Side-chain swaps in a minibinder against ribosomal protein bS6

The surface covered by this binder was a stretch of beta sheet, with a neighbouring helix and loops, on the small ribosomal subunit protein bS6 from the PVC group of bacteria. The binder was a helical miniprotein of 85 residues. All structures and binding outcomes described here were computed, and none was measured.

Target sequence: MSATTVNKYKISLILDLRSSQDDAQTVIDDIKQVLTSIGAETSEVEDLGTREFARAADRRFAQGHYVHMWVTGPGNVPINLQDKLKHDKRVNRIFVEA

Starting binder: VRAAVRALLYAAAFMTKDQLIAAITRIINDMTPEDDMSDAFEVHFATEAQLDDPGLTPTQRAQLEELHRQIVAKREAIEAYEASQ

Here is the predicted structure of the unmutated complex.
């Protein structure tokens, strides 16, 4: 029997921690658990800290806690992850790409 | 524009880089000053997320830098329209 197909994804996140008791690590760990629950494995997490993501330093386009995650998993990970996180007020922005 | 931005967020993971650039281009071209700043910000974030990719070809980088200039201009137009209300 042939090998299982495995997809690689990059997940870009802006976390909103201003009104929450949770720190960034707590939210990242919860997202890792969500990823595990949908069959994904997290290979790397880059915690960029509180920062402006925009290229123009004199103009703020986004502020929050920026995170990149690299994961592997089945083809339904992008849809399932976004569905699981769409009501989480600690996750301000999520962008999933292959 | 709202519906197209939502479609982008759900479909991006199934797109090639060139398809994603094309989708962002179409959304920006359809954007007017009457659109919601929140939608413009989503497009801005998506564009900047691509610019952090070290694997971009020079052509893809040039396309994304132009799109970045365009979304900044669209956000400025929306801001001016909101101020005129």
């Amino acid at each position: 029997m042939s090998a299982t197909t495995v997809n690689k994804y990059k997940i870009s996140l802006i976390l909103d921690l201003r009104s929450s008791q949770d720190d960034a690590q707590t939210v990242i760990d919860d997202i890792k658990q969500v990823l595990t629950s949908i069959g994904a494995e997290t290979s790397e997490v880059e915690d960029l800290g509180t920062r402006e993501f925009a290229r123009a330093a004199d103009r703020r386009f986004a502020q929050g806690h920026y995170v990149h995650m690299w994961v592997t998993g089945p083809g339904n990970v992008p849809i399932n992850l976004q569905d699981k996180l769409k009501h989480d007020k600690r996750v301000n922005r999520i962008f999933v790409e292959a | 524009v709202r519906a197209a931005v939502r479609a982008l967020l759900y479909a991006a993971a199934f797109m090639t880089k060139d398809q994603l650039i094309a989708a962002i281009t179409r959304i920006i071209n359809d954007m007017t000053p009457e659109d919601d700043m929140s939608d413009a910000f989503e497009v801005h974030f998506a564009t900047e997320a691509q610019l952090d990719d070290p694997g971009l070809t020079p052509t893809q980088r040039a396309q994304l830098e132009e799109l970045h200039r365009q979304i900044v201009a669209k956000r400025e137009a929306i801001e001016a329209y909101e101020a005129s209300q």

Each candidate was made from the best design so far, called the template, and compared with it. The starting binder was the first template.

The first candidate carried L9G, in helix 1, and was a poorer predicted binder. Neither it nor the template could be placed reliably on the target, so contacts could not explain the difference. Leucine stayed.

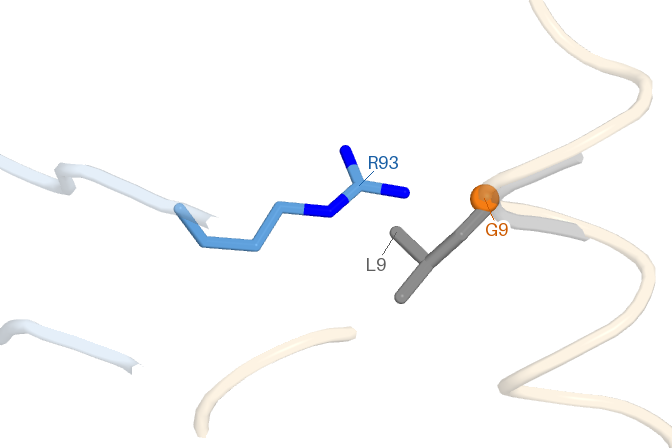
L9G near target R93, with the old binder laid onto the new pose, the old side chain in gray, the new residue in orange and the target in blue. The close-ups each come from a single predicted structure, whose polar contacts are dashed; the discussion ignores those that don't recur across predictions.

With F14Y, in the loop after helix 1, the modelled interaction got stronger. The binder now had a credible placement, in which its Y14 rested against target P78 and I79 and hydrogen-bonded to the backbone of target G75. Tyrosine adds a hydroxyl to the ring, which may have helped locate the loop. This candidate became the template.

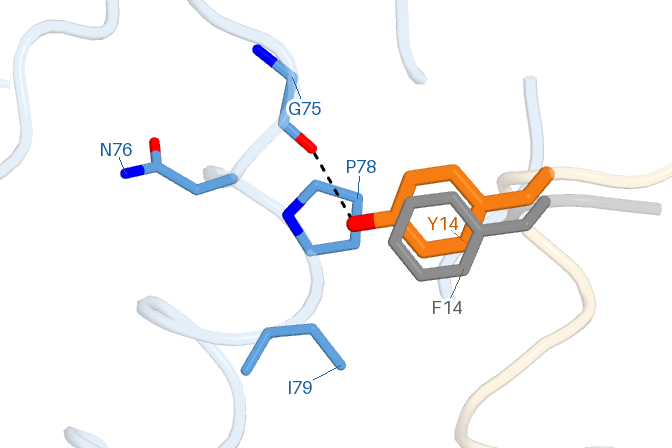
F14Y beside target G75, N76, P78 and I79.

Pairing A13K in that loop with A46I in helix 3 gave a far poorer predicted binder. Binder A13 had nestled among target Y9, P78, V96 and E97, sharing a backbone hydrogen bond with V96, while binder A46 had lain against target F95. Afterwards, no reliable placement remained. Lysine may have been too long for the enclosed site, but the two swaps were not separated.

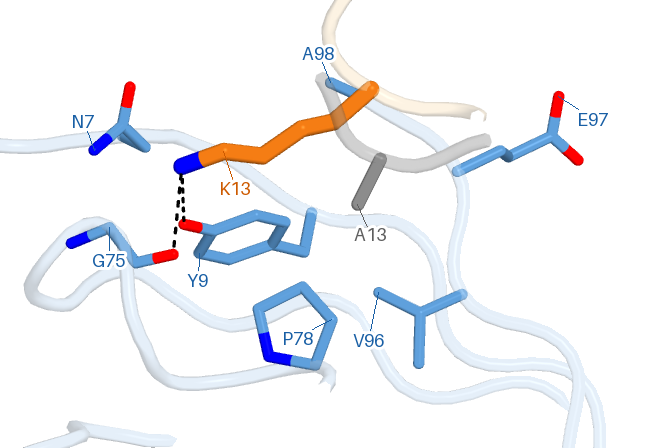
A13K among target Y9, P78, V96 and E97.

L9V was expected to reduce affinity. The backbone of binder L9 had hydrogen-bonded to target Q82, whereas valine only grazed target Q82 and F95. Valine is shorter and less suited to helices, which may have outweighed a new hydrogen bond from binder Q50 to target E97.

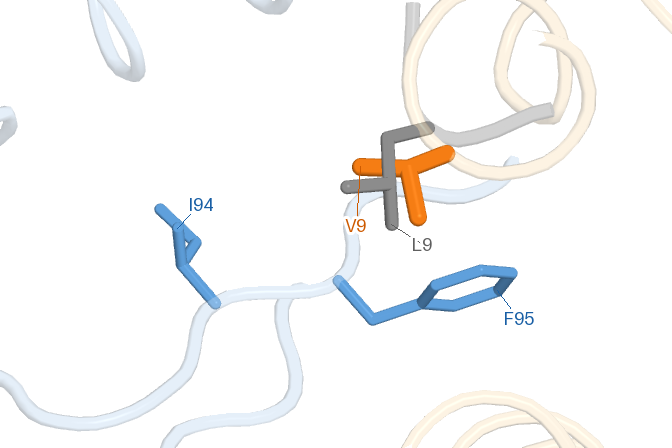
L9V near target I94 and F95.

At the same position, L9M left predicted affinity about unchanged. Methionine lay against target F95 in place of the bond to target Q82. Meanwhile binder L20 lost its contact with F95, and binder D53 approached the similarly negative target E97. Gains and losses may have cancelled, and the template was kept.

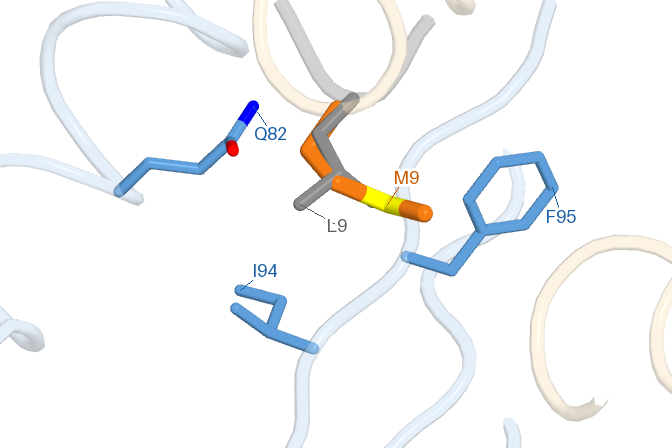
L9M with target Q82, I94 and F95.

Two swaps in helix 3, A49V and D52E, together strengthened the modelled interaction. Binder A49 had scarcely reached the sheet, but valine settled against target S12. Binder E52 kept the aspartate's hydrogen bond to target H68 and added a salt bridge to target K10, and binder Q50 bonded to target E97. Extra reach plausibly helped, though neither swap could be credited alone. Both were carried forward.

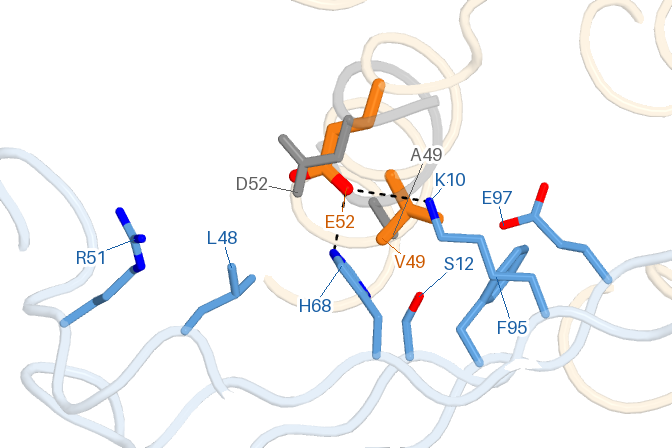
A49V and D52E facing target K10, S12, H68, F95 and E97.

A12G, in helix 1, made a poorer predicted binder. The alanine had pressed on target F95, while glycine only brushed target V96, and binder E79 came near the like charge of target D58. Losing the methyl group probably cost both packing and helix stability, and alanine was retained.

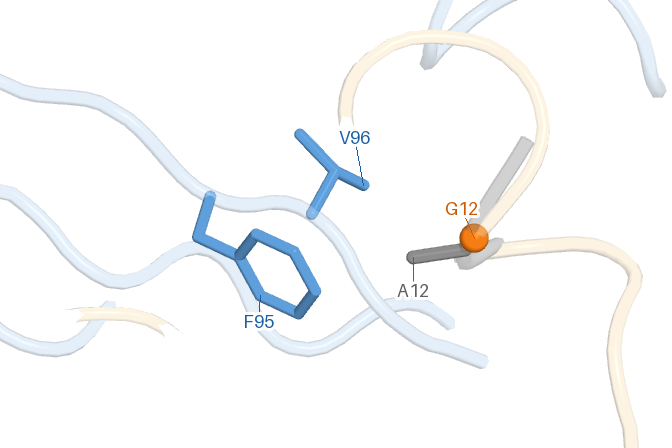
A12G beside target F95 and V96.

When A13Y was combined with A46D, the modelled interaction got much weaker. The binder could no longer be positioned with confidence. A tyrosine may have crowded the loop's backbone pairing with target V96, or an aspartate may have been costly to bury against target F95. Either or both could have been responsible.

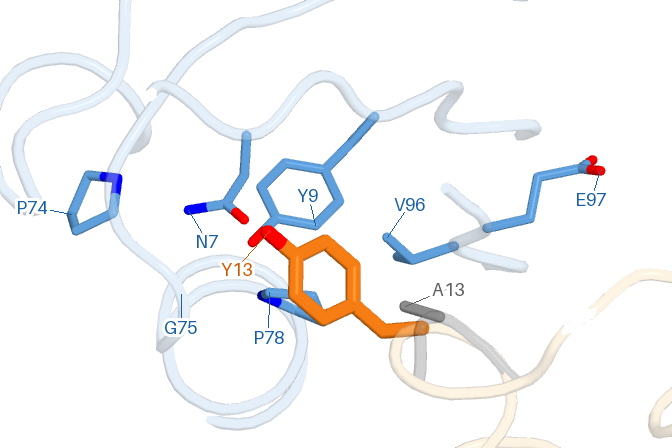
A13Y laid onto the earlier design's pose, with target Y9, P78, V96 and E97.

E42D, in helix 3, was expected to enhance affinity. Both acids lay against target R93 and formed a salt bridge with it, but the backbone of binder S38 now gained a hydrogen bond to that arginine. The shorter acid may have held it in a better position for this extra bond. D42 entered the template.

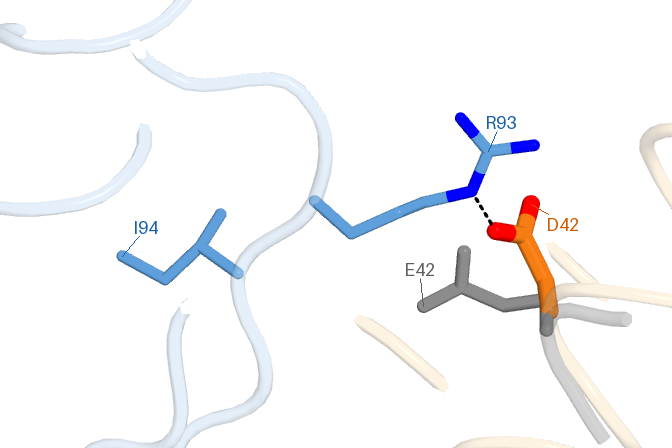
E42D with target R93 and I94.

L9M was tried on this newer template and made no clear difference to predicted binding. Leucine already touched target F95 here, as did methionine. The backbone hydrogen bond to target Q82 passed from binder position 9 to Y10, and binder D53 again neared target E97. Leucine remained.

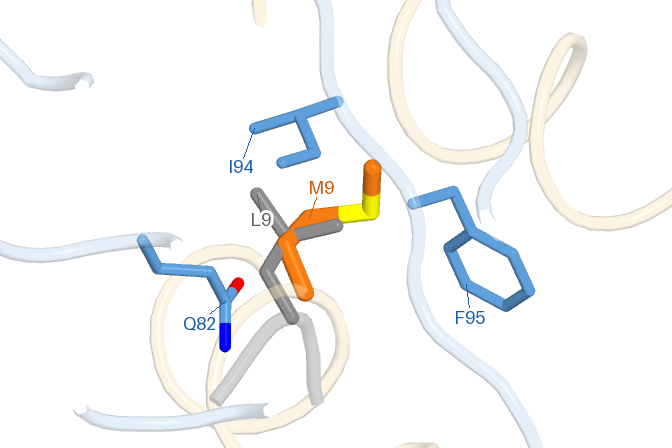
L9M on the newer template, near target Q82, I94 and F95.

The candidate with F45Q in helix 3 and R75E in helix 4 was a much poorer predicted binder. Binder F45 had spanned target S12, I14, F53, Y66, R93 and F95. Glutamine kept the packing against I14 and bonded to the backbone of S12, seemingly a poor exchange for the ring. Binder R75 had only skimmed target F53 and F61, and glutamate there put a negative charge near target D58. Both changes were plausible liabilities, and neither was kept.

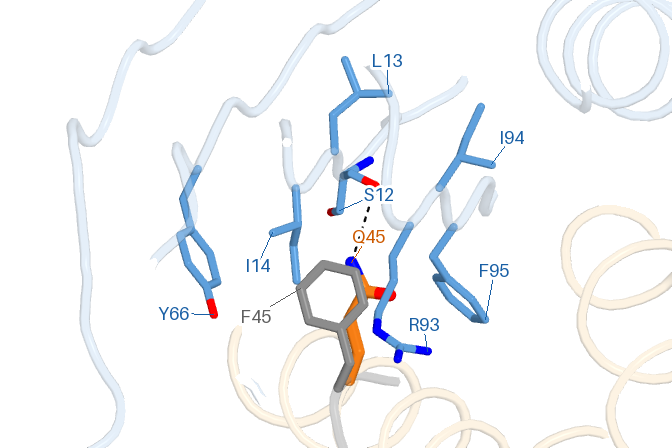
F45Q among target S12, I14, Y66, R93 and F95.

A46F sharply weakened the modelled interaction. Phenylalanine touched target F95 as alanine had, but binder A12 lost its own contact with F95, and binder S38 lost its hydrogen bonds to target R93. The large ring probably wedged other parts of the interface apart.

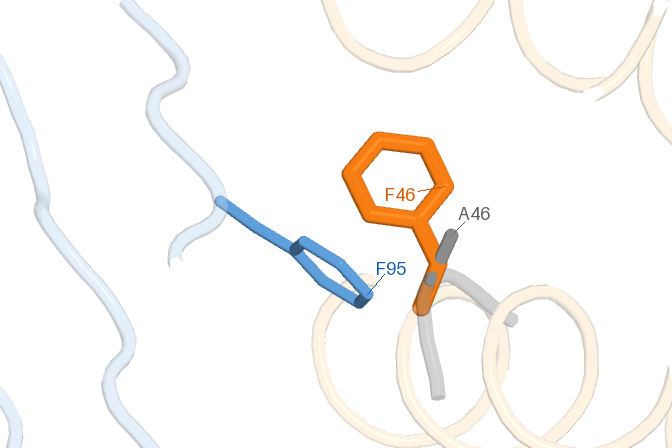
A46F next to target F95.

F45Q on its own was expected to reduce affinity greatly. Of the ring's broad contacts, only that with target I14 survived. Binder V49 also came away from target S12, and binder E52 lost its bond to target H68. This swap was thus sufficient for a large loss without R75E, suggesting that the ring anchored helix 3 on the sheet.

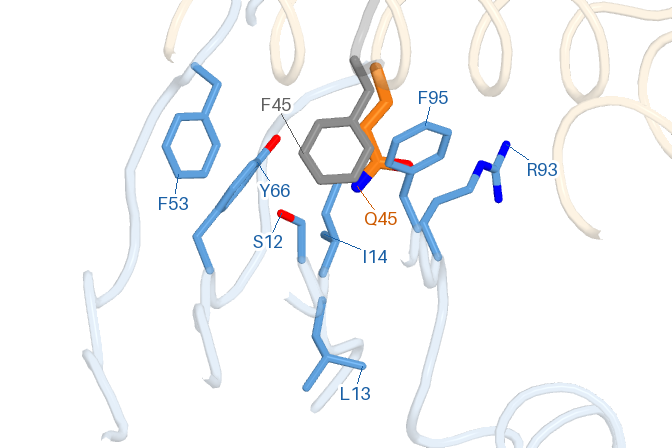
F45Q with target S12, I14, F53, Y66, R93 and F95.

After S38E, in helix 3, the modelled interaction was about as strong as before. The backbone bond to target R93 persisted, and a salt bridge replaced serine's side-chain hydrogen bond. Since that arginine already paired with binder D42, another acid perhaps had little to add. Serine stayed.

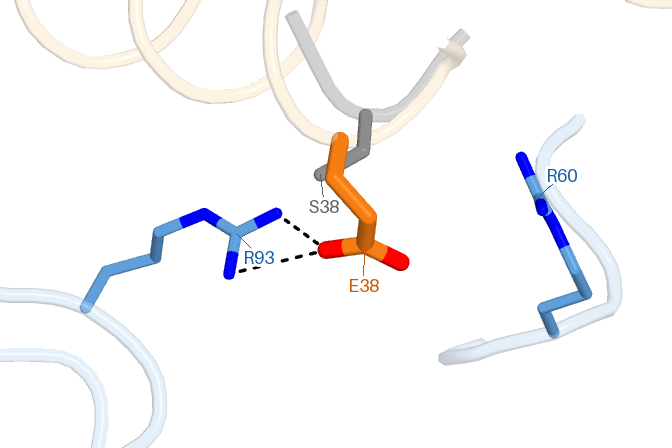
S38E near target R60 and R93.

R75M produced a better predicted binder. Where arginine had made glancing contact with target F53 and F61, methionine lay along target R55. Binder F41 shifted from target F61 to A57, and binder E48 lost contact with target F53. A neutral, flexible chain can pack beside an arginine without charge repulsion, which may explain the gain. M75 joined the template.

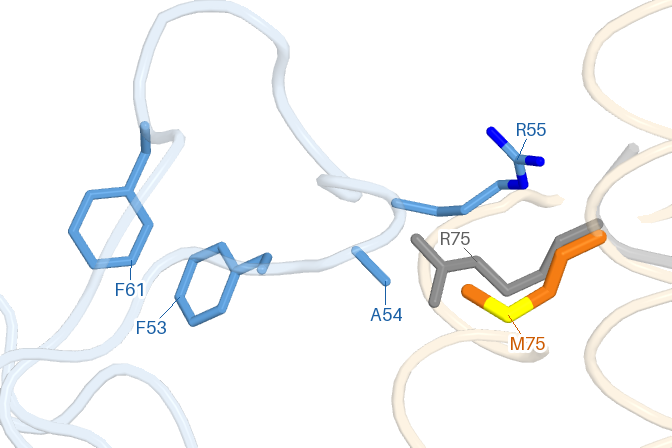
R75M beside target F53, A54, R55 and F61.

With A46R, the modelled interaction became far weaker. Arginine still met target F95, but contacts elsewhere rearranged: binder L9 moved from target F95 to Q82, binder Y10 lost its packing against Q82, and binder F41 returned from target A57 to F61. As with phenylalanine, the side chain was probably too large for the space, and it was discarded.

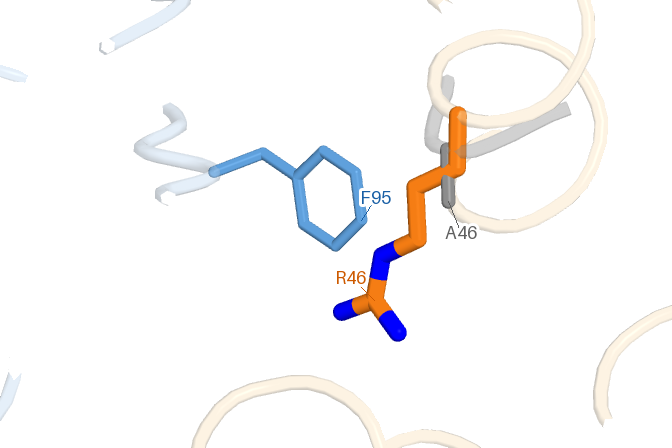
A46R next to target F95.

A candidate combining L9M, A11Y, Y14F and A46V was expected to enhance affinity. Binder A11, in helix 1, had made no lasting contact, whereas tyrosine reached target I79, as binder Y10 now did too. Binder F14 stayed against target P78 and I79 without the bond to target G75, so that hydroxyl was dispensable in this setting. Binder M9 and V46 both lay against target F95, and Y10 took over the backbone bond to target Q82. Binder F45 lost contact with F95, and binder S38 lost its backbone bond to target R93. Wider coverage of the target helix may have driven the gain, but no swap could be singled out. All four were adopted.

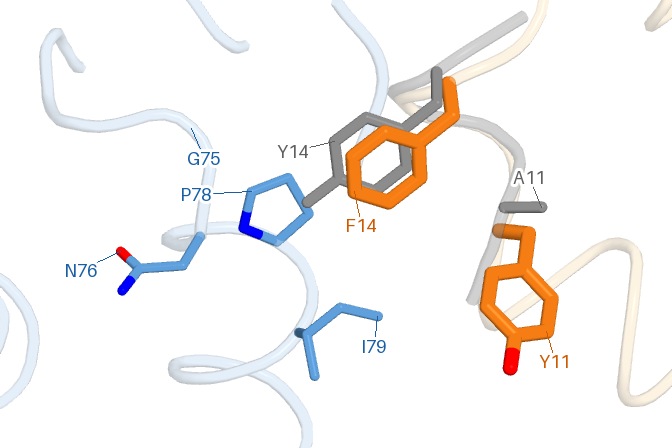
Y14F and A11Y with target G75, N76, P78 and I79.

Q50N, in helix 3, left expected affinity essentially level. Glutamine had hydrogen-bonded to target E97, while the shorter asparagine hardly reached target F95 or E97. Binder F45 and V49 gained contact with F95, perhaps in compensation. The template kept glutamine.

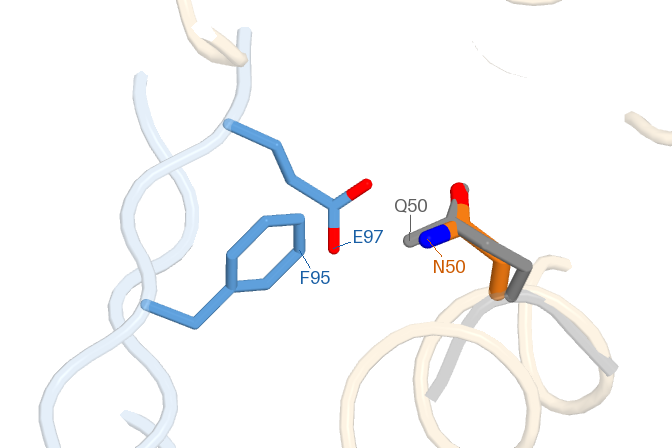
Q50N near target F95 and E97.

The best design overall was the candidate that brought in L9M, A11Y, Y14F and A46V. It was a far better predicted binder than the start and had a confidently modelled interface. Its net changes were L9M, A11Y, E42D, A46V, A49V, D52E and R75M.

Final binder: VRAAVRALMYYAAFMTKDQLIAAITRIINDMTPEDDMSDAFDVHFVTEVQLEDPGLTPTQRAQLEELHRQIVAKMEAIEAYEASQ

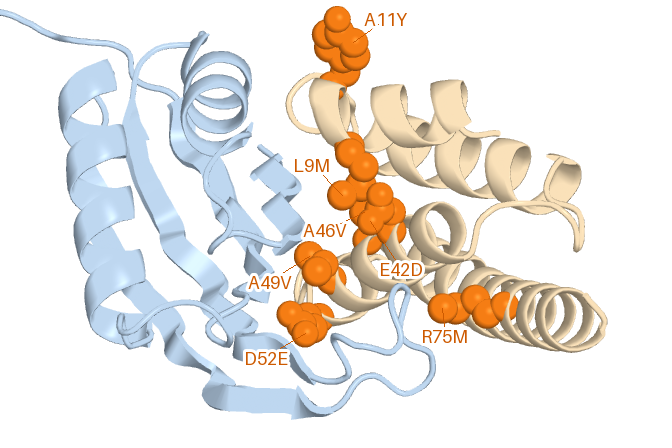
The whole final complex, with the target pale blue, the binder pale orange and side chains that differ from the start as orange spheres.

Taken together, the predictions favored a binder that laid helix 3 across the target's sheet, with an aromatic F45 over target S12, I14, Y66 and R93, flanked by binder F41 and V49. Target F95 was best surrounded by nonpolar binder residues: leucine or methionine at 9, alanine at 12, and a compact alanine or valine at 46. Binder A13 sat close enough to pair backbones with target V96, while rings at binder positions 10, 11 and 14 covered the target helix around I79.

Around this core, the favored designs met the target's positive charges with acids, binder D42 facing target R93 and binder E52 facing target K10. Target R55 took a neutral neighbour at binder position 75 and salt bridges from binder E76 and E79. Binder positions 38 and 50 tolerated the polar alternatives tried. The predictions disfavored glycine or valine at 9, glycine at 12, glutamine at 45 and bulky residues at 46. Large residues at 13 also looked risky, although they were tested only alongside swaps at 46.